How does an antibody grip a surface where acidic and basic side chains sit among small greasy patches? Burying a charge costs it its water, so a binder must offer polar partners while fitting closely against the hydrocarbon nearby. That is the problem posed by this site, formed by helices and loops of a winged helix-turn-helix domain-containing protein from Snodgrassella.

Target sequence: MTTKAAQTIQILEYMRAGNSITPIEALQLFGCMRLGARIYDLKQDGHVINTLMVKDEKSGVRYARYSLASLD

Starting antibody Fv: VH: DVQLQESGPSLVKPSQTLSLTCSVTGDSVSSGYWSWIRKFPGNRLEYMGYVTNEGRTLYNPSLKSRISITRDTSKNQYYLDLNSVTTEDTATYYCANYSLDYWGQGTLVTVSA VL: DIVLTQSPATLSVTPGNSVSLSCRASQSVRYYVHWYQQKSHESPRLLIKYSDFLASGIPSRFRGRGRGTRFRLSINSVETEDFGMYFCQQTLRRNQTFGGGTKLEIK

Modelled complex:
Amino acid sequence: MTTKAAQTIQILEYMRAGNSITPIEALQLFGCMRLGARIYDLKQDGHVINTLMVKDEKSGVRYARYSLASLD
Amino acid sequence: DVQLQESGPSLVKPSQTLSLTCSVTGDSVSSGYWSWIRKFPGNRLEYMGYVTNEGRTLYNPSLKSRISITRDTSKNQYYLDLNSVTTEDTATYYCANYSLDYWGQGTLVTVSA
Amino acid sequence: DIVLTQSPATLSVTPGNSVSLSCRASQSVRYYVHWYQQKSHESPRLLIKYSDFLASGIPSRFRGRGRGTRFRLSINSVETEDFGMYFCQQTLRRNQTFGGGTKLEIK
């Protein structure tokens, strides 16, 4: 199992537990510098993922918050 | 520590609705994904479906016309309703979290005339 | 649907010996395979996640491997508490499926 595959699993498990995830959280929790790439990989495996664009009030920076979506 | 406990009738007549409750302690139903699984006589396991933290559901296609999974976050419970049961629905029913690392003890439901 | 075929159906072993249980998928499930143990009168217990990740609290004598369509669960030096049913599960597709199980019993 590659490091990229291991990070993808950690992120999937985190979201399957009912959490959403942002790039900074992926870095802090799982050492993942490329959350967008891991989300792409999950989508290619058939997972349906919501993307919510969020603005950090203090810095004004925009970033994505990802969560698993129900297909039903 | 998360604990799940199934409750409901052990005997249901054909054509009726099988209704079960899962009581969750140690975690909030509103913050996770929650599953129902059943085990038939002969040790065959079937994943039935789940409900999300937002109340959305995903159902096994073989059950989708008969199954409903709902929740009551104020009671920290979620529910299984399976309509129009037959004797083929006789099984041990389990509730579990989404990742299936916490399971209830299971409850045997017999469908018999 | 993805069919998981477990073999053998029953495996007899003397405690202290090692065993390997097989799970074969009808089409590729990449690494999305998990393994469960179920003893008599107990609920299933998660052993292995995503082919080869040991679940929390599971002894290191359990080991998973495989990718694609062929997966194995190994138990080094079987202990008496290991006897029971073992199931594999795939979660690549939304219609998640389980294998038919392998009964591990004392020889």
């Amino acid at each position: 199992m590659t490091t990229k595959a291991a990070q993808t699993i950690q992120i999937l498990e985190y979201m399957r537990a009912g959490n959403s995830i942002t790039p900074i959280e992926a870095l802090q929790l799982f050492g993942c510098m490329r959350l967008g790439a891991r989300i792409y990989d999950l989508k290619q495996d058939g997972h349906v993922i919501n993307t919510l664009m969020v603005k950090d009030e203090k810095s004004g920076v925009r970033y994505a918050r990802y969560s698993l979506a129900s297909l039903d | 520590d998360v604990q799940l406990q199934e409750s409901g009738p052990s005997l249901v007549k054909p054509s009726q609705t099988l209704s079960l409750t899962c009581s969750v302690t140690g975690d909030s139903v509103s913050s996770g994904y929650w599953s129902w699984i059943r085990k038939f006589p002969g040790n065959r396991l079937e994943y039935m479906g789940y409900v999300t933290n937002e109340g959305r559901t995903l159902y096994n296609p073989s059950l989708k016309s008969r199954i409903s999974i709902t929740r009551d976050t104020s009671k920290n419970q979620y529910y299984l309703d399976l309509n129009s049961v037959t004797t083929e629905d006789t099984a041990t029913y389990y509730c579990a979290n989404y990742s299936l690392d916490y399971w209830g003890q299971g409850t045997l439901v017999t469908v018999s005339a | 649907d993805i069919v998981l075929t477990q073999s053998p159906a029953t495996l007899s072993v003397t405690p202290g010996n090692s065993v390997s249980l097989s799970c074969r998928a009808s089409q590729s499930v990449r690494y999305y395979v998990h393994w469960y143990q179920q003893k008599s009168h107990e609920s299933p217990r998660l052993l292995i996640k995503y082919s080869d990740f040991l679940a929390s609290g599971i002894p290191s004598r359990f080991r998973g491997r495989g990718r694609g369509t062929r997966f194995r669960l190994s138990i080094n030096s079987v202990e008496t508490e290991d006897f029971g049913m073992y199931f594999c599960q795939q979660t690549l597709r939304r219609n998640q499926t389980f294998g038919g199980g392998t009964k591990l019993e004392i020889k």

Every structure and outcome here reflects a computer model's picture of the interface, and none comes from an experiment. H: and L: mark the binder's heavy and light chains, numbered sequentially, and residues without a prefix belong to the target. Each variant is made from, and compared with, the best design so far, called the template. The first template is the starting Fv, which has no reliable placement on the target.

## Variant 1

What happens when H:p.Tyr98Met in CDR-H3 is paired with the framework swap L:p.Lys49Val?

Result: Predicted binding is weaker, and the starting Fv remains the template. An aromatic ring gives way to a flexible thioether, and a positive charge to a small branched hydrocarbon. Neither design has a dependable pose, so contacts cannot explain the decline.

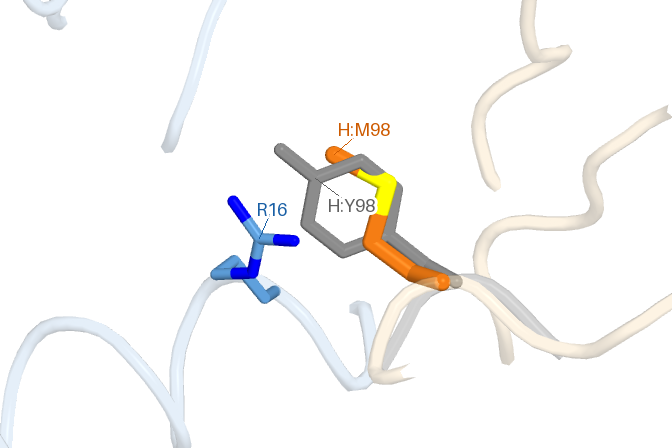
H:p.Tyr98Met is shown with target Arg16, with the old side chain gray, the new one orange and target residues blue. The close-ups each come from a single predicted structure, whose polar contacts are dashed; the description keeps to bonds found in a majority of the models.

## Variant 2

How does the Fv respond to H:p.Leu58Ile in CDR-H2 with L:p.Asp52Lys in CDR-L2?

Result: This pair is inferior by the score and is dropped. One swap moves a hydrophobic branch closer to the backbone, and the other reverses a charge. The docking remains uncertain, leaving the cause open.

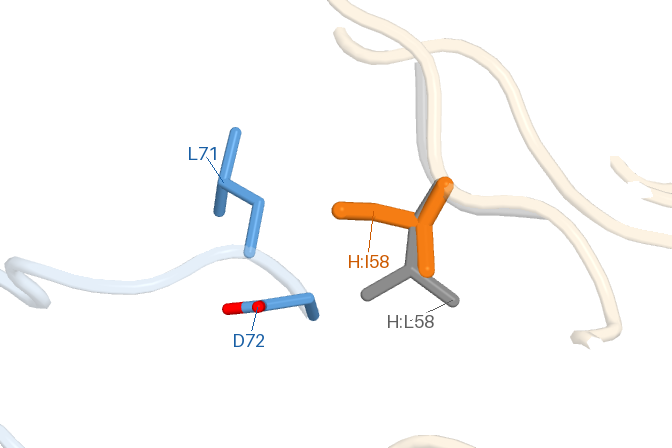
H:p.Leu58Ile appears with target Leu71 and Asp72, the old binder laid onto the new pose.

## Variant 3

What comes of H:p.Arg56Ile in CDR-H2 plus L:p.Arg30Asp in CDR-L1?

Result: The swaps weaken predicted binding, so both arginines stay. Together the changes make the binder markedly more negative. That may suit the site's acidic residues poorly, but there is no trustworthy pose to confirm it.

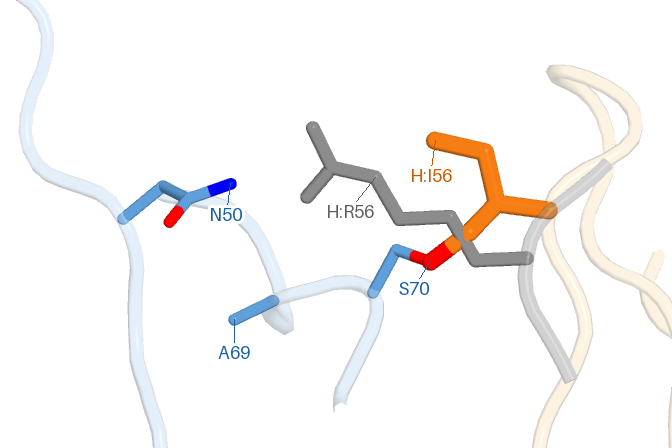
H:p.Arg56Ile is drawn with target Asn50, Ala69 and Ser70.

## Variant 4

What does L:p.Tyr32Gln in CDR-L1 do alone?

Result: By the score, the variant is inferior, and tyrosine is retained. Glutamine can still form hydrogen bonds but lacks the broad aromatic face. The ring may therefore matter, although no partner can be assigned to it in these unsettled models.

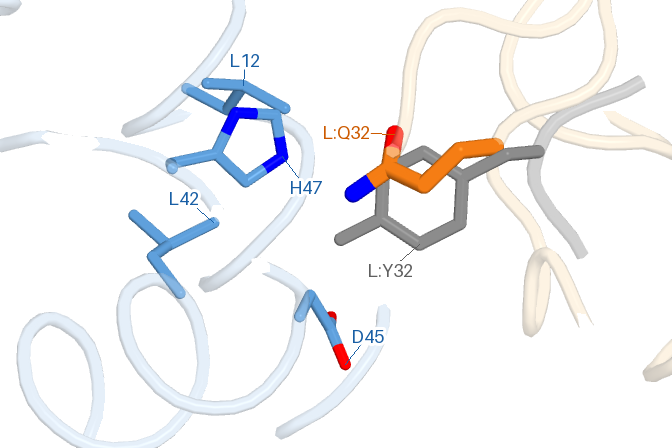
L:p.Tyr32Gln is shown with target Leu12, Leu42, Asp45 and His47.

## Variant 5

How do H:p.Tyr98Trp in CDR-H3 and L:p.Tyr31Asp in CDR-L1 fare together?

Result: Predicted binding is weaker, and the template is unchanged. One tyrosine becomes a larger aromatic and the other a short acid. With no credible placement before or after, neither can be singled out.

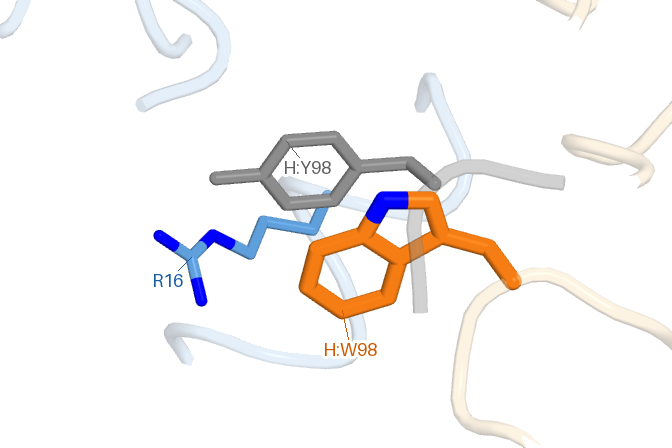
H:p.Tyr98Trp appears with target Arg16.

## Variant 6

What follows from H:p.Tyr98Gln in CDR-H3 with L:p.Phe53Met in CDR-L2?

Result: Predicted binding is far stronger, and this variant becomes the template. The Fv now takes a well-defined position, in which H:Gln98 hydrogen-bonds to the backbone of Glu13 and L:Met53 rests against Met1.

Both swaps replace a rigid ring with a slimmer, flexible side chain. Glutamine's amide can both donate and accept hydrogen bonds, which may distinguish it from the methionine and tryptophan tried there. Each of those came with another swap, however, and the credit here belongs to the pair.

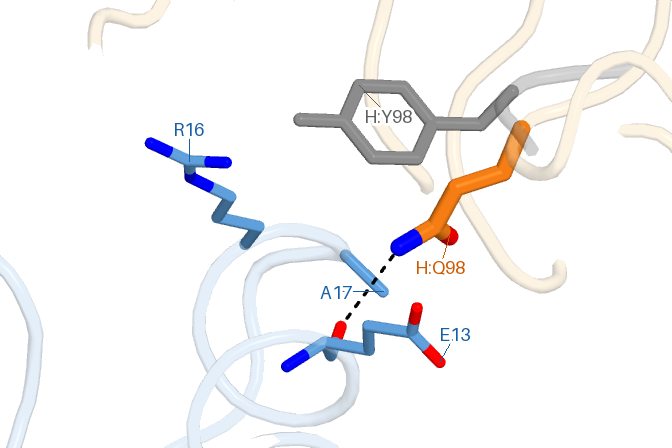
H:p.Tyr98Gln is drawn with target Glu13, Arg16 and Ala17, the old binder laid onto the new pose.

## Variant 7

What is the effect of L:p.Gln96Trp in CDR-L3?

Result: The variant is far superior by the score and takes over as the template. L:Gln96 has no consistent partner on the target, whereas L:Trp96 lies against Arg16. An indole offers a wide, electron-rich surface suited to arginine, a plausible source of the gain.

The effect also spreads. H:Tyr33 gains a hydrogen bond to Glu13 and contact with Ala17, and H:Thr52 meets Gly18. Hydrogen bonds are lost between the L:Leu92 backbone and Arg16, and between L:Arg94 and the Ala69 backbone, apparently an affordable price.

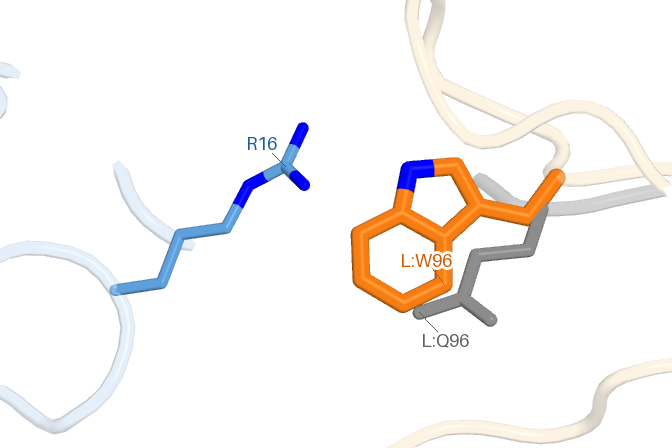
L:p.Gln96Trp is shown with target Arg16.

## Variant 8

Where do H:p.Leu58Asn in CDR-H2 and L:p.Arg93Asp in CDR-L3 leave the design?

Result: Predicted binding is about the same, and the template stands. H:Leu58 sits against Leu71, which asparagine only grazes. L:Arg93 brushes Asp45 and Gly46, while its replacement brushes Arg16.

Elsewhere, H:Arg56 gains a hydrogen bond to the Leu71 backbone and contact with Asp72. H:Lys64 forms a salt bridge with Asp72 as L:Arg94 leaves it. These gains and losses seem to cancel.

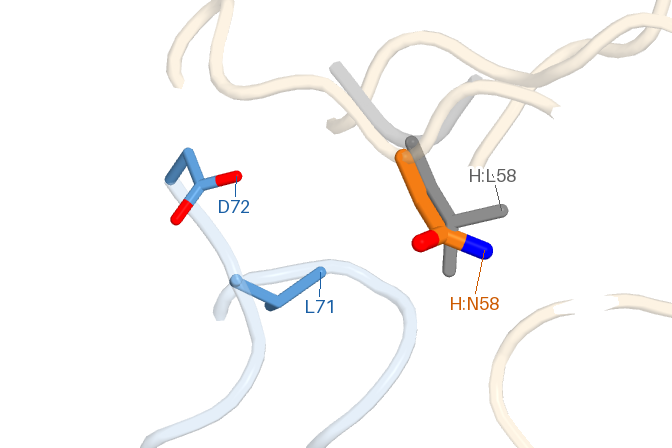
H:p.Leu58Asn appears with target Leu71 and Asp72.

## Variant 9

What happens with H:p.Thr52Asn in CDR-H2 and L:p.Arg30Lys in CDR-L1?

Result: The variant is roughly level by the score and is not adopted. H:Thr52 touches Ala17, Gly18 and Leu71, whereas asparagine keeps only Ala17 and adds a hydrogen bond to the Arg16 backbone. L:Lys30 preserves arginine's packing and salt bridge with Asp45, suggesting that either positive side chain serves.

Around them, H:Tyr33 shifts its packing from Ala17 to Glu13, H:Asn53 reaches Gly18, H:Arg56 bonds to the Leu68 backbone, and L:Tyr32 loses its packing against His47.

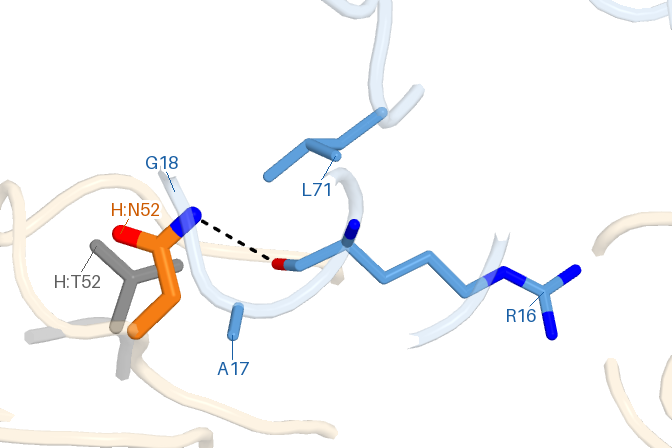
H:p.Thr52Asn is drawn with target Arg16, Ala17, Gly18 and Leu71.

## Variant 10

How does the template take L:p.Tyr32Glu in CDR-L1 with L:p.Arg94Gln in CDR-L3?

Result: Predicted binding weakens, and neither swap is kept. L:Tyr32 fits against Leu12, Asp45 and His47 and hydrogen-bonds to the latter two. Glutamate keeps a bond to His47 and forms a salt bridge with Arg16, but gives up that packing. L:Gln94 loses arginine's contact with Asp72, while L:Tyr50 gains packing against Glu13.

The new ion pair probably cannot replace a well-seated ring, though the second swap may contribute.

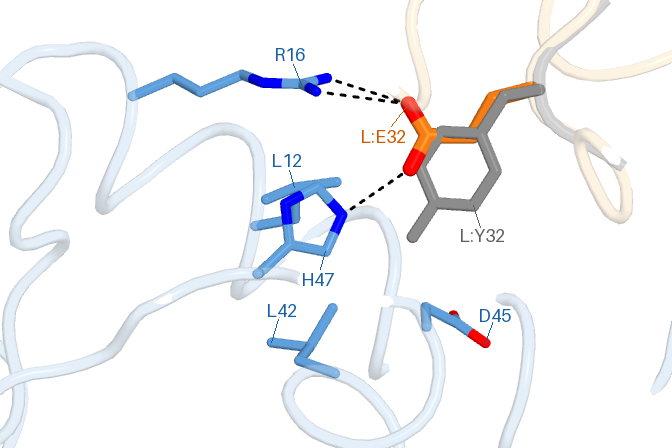
L:p.Tyr32Glu is shown with target Leu12, Arg16, Asp45 and His47.

## Variant 11

What do H:p.Arg56Met in CDR-H2 and L:p.Tyr32Lys in CDR-L1 do together?

Result: The pair is far inferior by the score and is discarded. In the template, H:Arg56 leans on Leu71 and L:Tyr32 spans Leu12, Asp45 and His47. After the swaps, the Fv can no longer be placed reliably. Lysine might look like a partner for Asp45, but the earlier replacements suggest that this position needs tyrosine's shape. A cost from H:Met56 cannot be excluded.

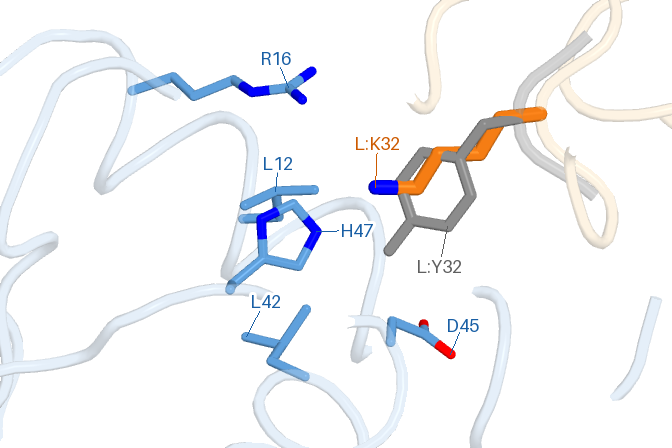
L:p.Tyr32Lys appears with target Leu12, Arg16, Asp45 and His47.

## Variant 12

What comes of combining H:p.Leu58Ile in CDR-H2 with L:p.Arg30Gln in CDR-L1?

Result: Predicted binding is much weaker, so the template holds. H:Ile58 contacts Leu71 as leucine does. L:Gln30 still lies against Asp45 but, being neutral, loses the salt bridge.

The missing charge is the likeliest cause, consistent with the tolerated lysine in variant 9 and the decline with aspartate in variant 3. Yet H:Ile58 also appears in the inferior variant 2, so it may share the blame.

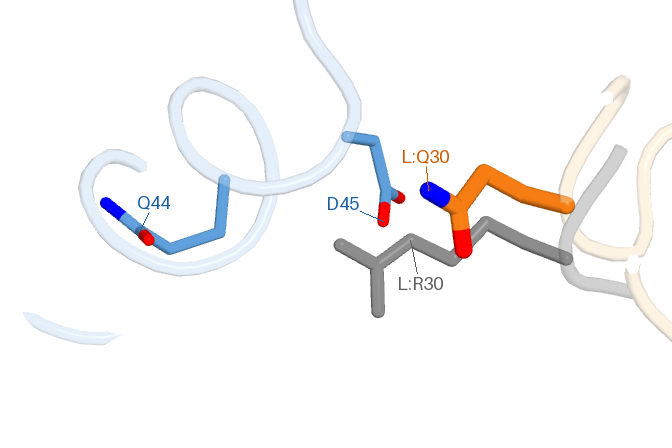
L:p.Arg30Gln is drawn with target Gln44 and Asp45.

## Variant 13

How do L:p.Tyr32Asp in CDR-L1 and L:p.Tyr50Asp in CDR-L2 affect the design?

Result: By the score it is far inferior, and both tyrosines stay. The template uses L:Tyr32 at Leu12, Asp45 and His47, while L:Tyr50 covers Ile9 and hydrogen-bonds to Glu13. The variant has no dependable pose. Aspartates remove both rings and would bring negative charge toward Asp45 and Glu13, so lost packing and repulsion may act together.

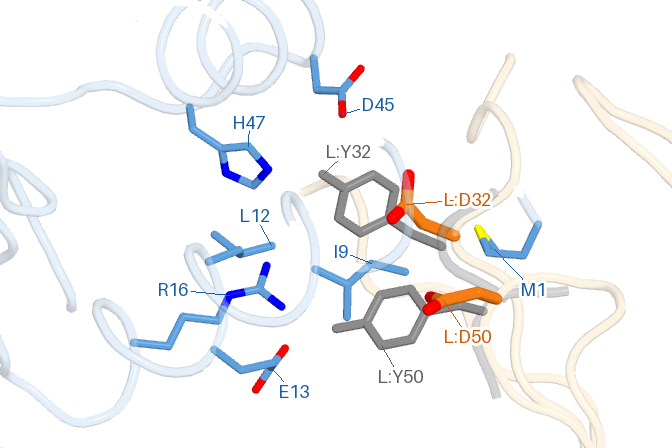
L:p.Tyr32Asp and L:p.Tyr50Asp are shown with target Ile9, Leu12, Glu13, Asp45 and His47, the variant laid onto the earlier design's pose.

## Variant 14

What does H:p.Tyr33Arg in CDR-H1 do by itself?

Result: It gives weaker predicted binding and is set aside. H:Tyr33 hydrogen-bonds to Glu13 and rests on Arg16 and Ala17. Arginine makes a salt bridge with Glu13 but places its charge close to Arg16, and L:Trp96 loses its hold on that residue. With opposite charges side by side on the target, attracting one seems to mean repelling the other.

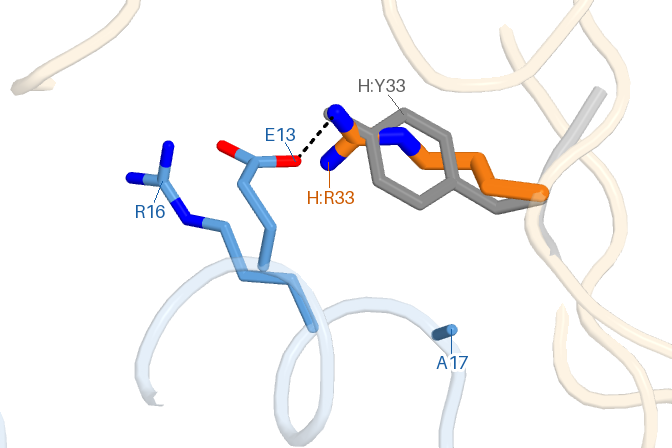
H:p.Tyr33Arg appears with target Glu13, Arg16 and Ala17.

## Variant 15

What follows from H:p.Tyr33Phe in CDR-H1 with L:p.Tyr31Asn in CDR-L1?

Result: This variant is inferior by the score, leaving the template in place. H:Phe33 keeps the contacts with Arg16 and Ala17 but has no hydroxyl for Glu13. L:Tyr31 lies against Ile9, whereas asparagine merely skims Met1. The lost hydrogen bond, the lost packing or both could account for the drop.

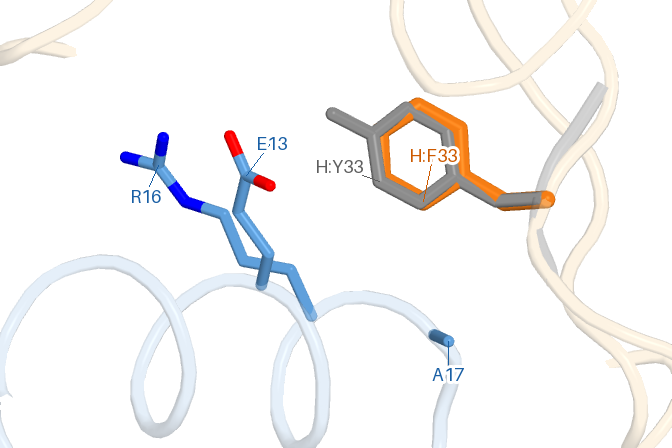
H:p.Tyr33Phe is drawn with target Glu13, Arg16 and Ala17.

## Variant 16

How do L:p.Tyr50Trp in CDR-L2 and L:p.Arg94Asp in CDR-L3 fare?

Result: Predicted binding is stronger, and both swaps enter the template. L:Trp50 keeps tyrosine's contact with Ile9 and trades the hydrogen bond to Glu13 for packing against it. L:Arg94 touches Asp72, but aspartate finds no lasting partner. H:Asn53 also gains contact with Gly18.

Broader coverage by the indole is a reasonable explanation, although the two swaps are not tested apart.

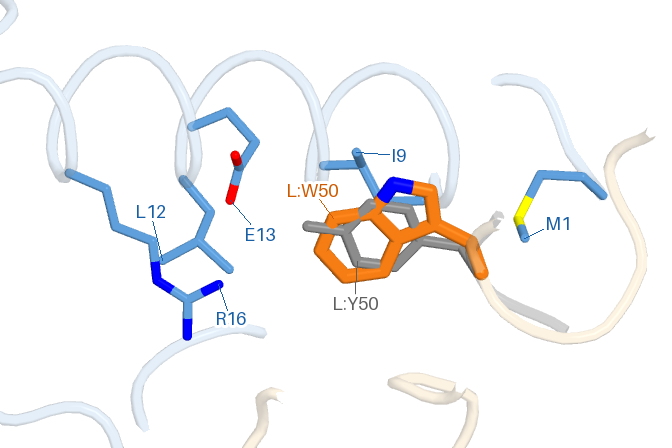
L:p.Tyr50Trp is shown with target Met1, Ile9, Leu12, Glu13 and Arg16.

## What does this target want from a binder?

Variant 16 is the best design overall, with a confidently modelled interface and far stronger predicted binding than the start. It carries H:p.Tyr98Gln, L:p.Tyr50Trp, L:p.Phe53Met, L:p.Arg94Asp and L:p.Gln96Trp.

Final sequence: VH: DVQLQESGPSLVKPSQTLSLTCSVTGDSVSSGYWSWIRKFPGNRLEYMGYVTNEGRTLYNPSLKSRISITRDTSKNQYYLDLNSVTTEDTATYYCANQSLDYWGQGTLVTVSA VL: DIVLTQSPATLSVTPGNSVSLSCRASQSVRYYVHWYQQKSHESPRLLIKWSDMLASGIPSRFRGRGRGTRFRLSINSVETEDFGMYFCQQTLRDNWTFGGGTKLEIK

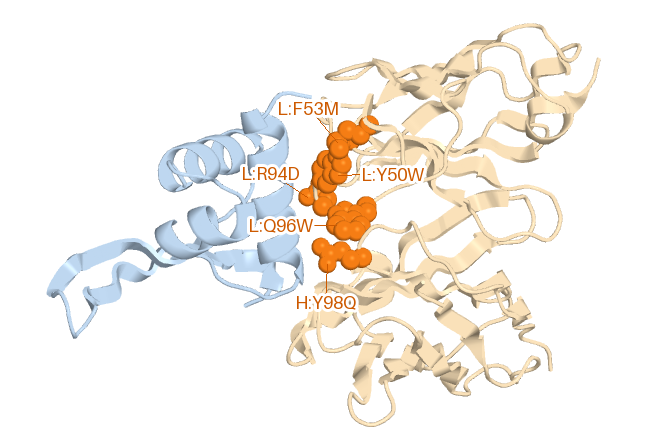
The whole complex has the target in pale blue and the binder in pale orange, with side chains that differ from the start as orange spheres.

Along the target helix from Ile9 to Ala17, the predictions favor neutral aromatic side chains, even opposite charged residues. Single swaps support L:Trp96 on Arg16 and H:Tyr33 across Glu13, Arg16 and Ala17. Paired swaps point to L:Trp50 and L:Tyr31 over Ile9, an amide at H:Gln98 for Glu13, and flexible L:Met53 against Met1.

Around Asp45, they favor the ring and hydroxyl of L:Tyr32, probably together with a positive charge at L:Arg30, where lysine also appears acceptable. CDR-H2 completes the modelled interface at Ala17, Gly18, Asn19 and Leu71, and tolerates some polar substitutions without clear benefit.

The predictions argue against removing the charge that faces Asp45, placing a positive side chain beside Arg16, or trading a well-packed tyrosine for a charged residue, even when the trade creates a salt bridge.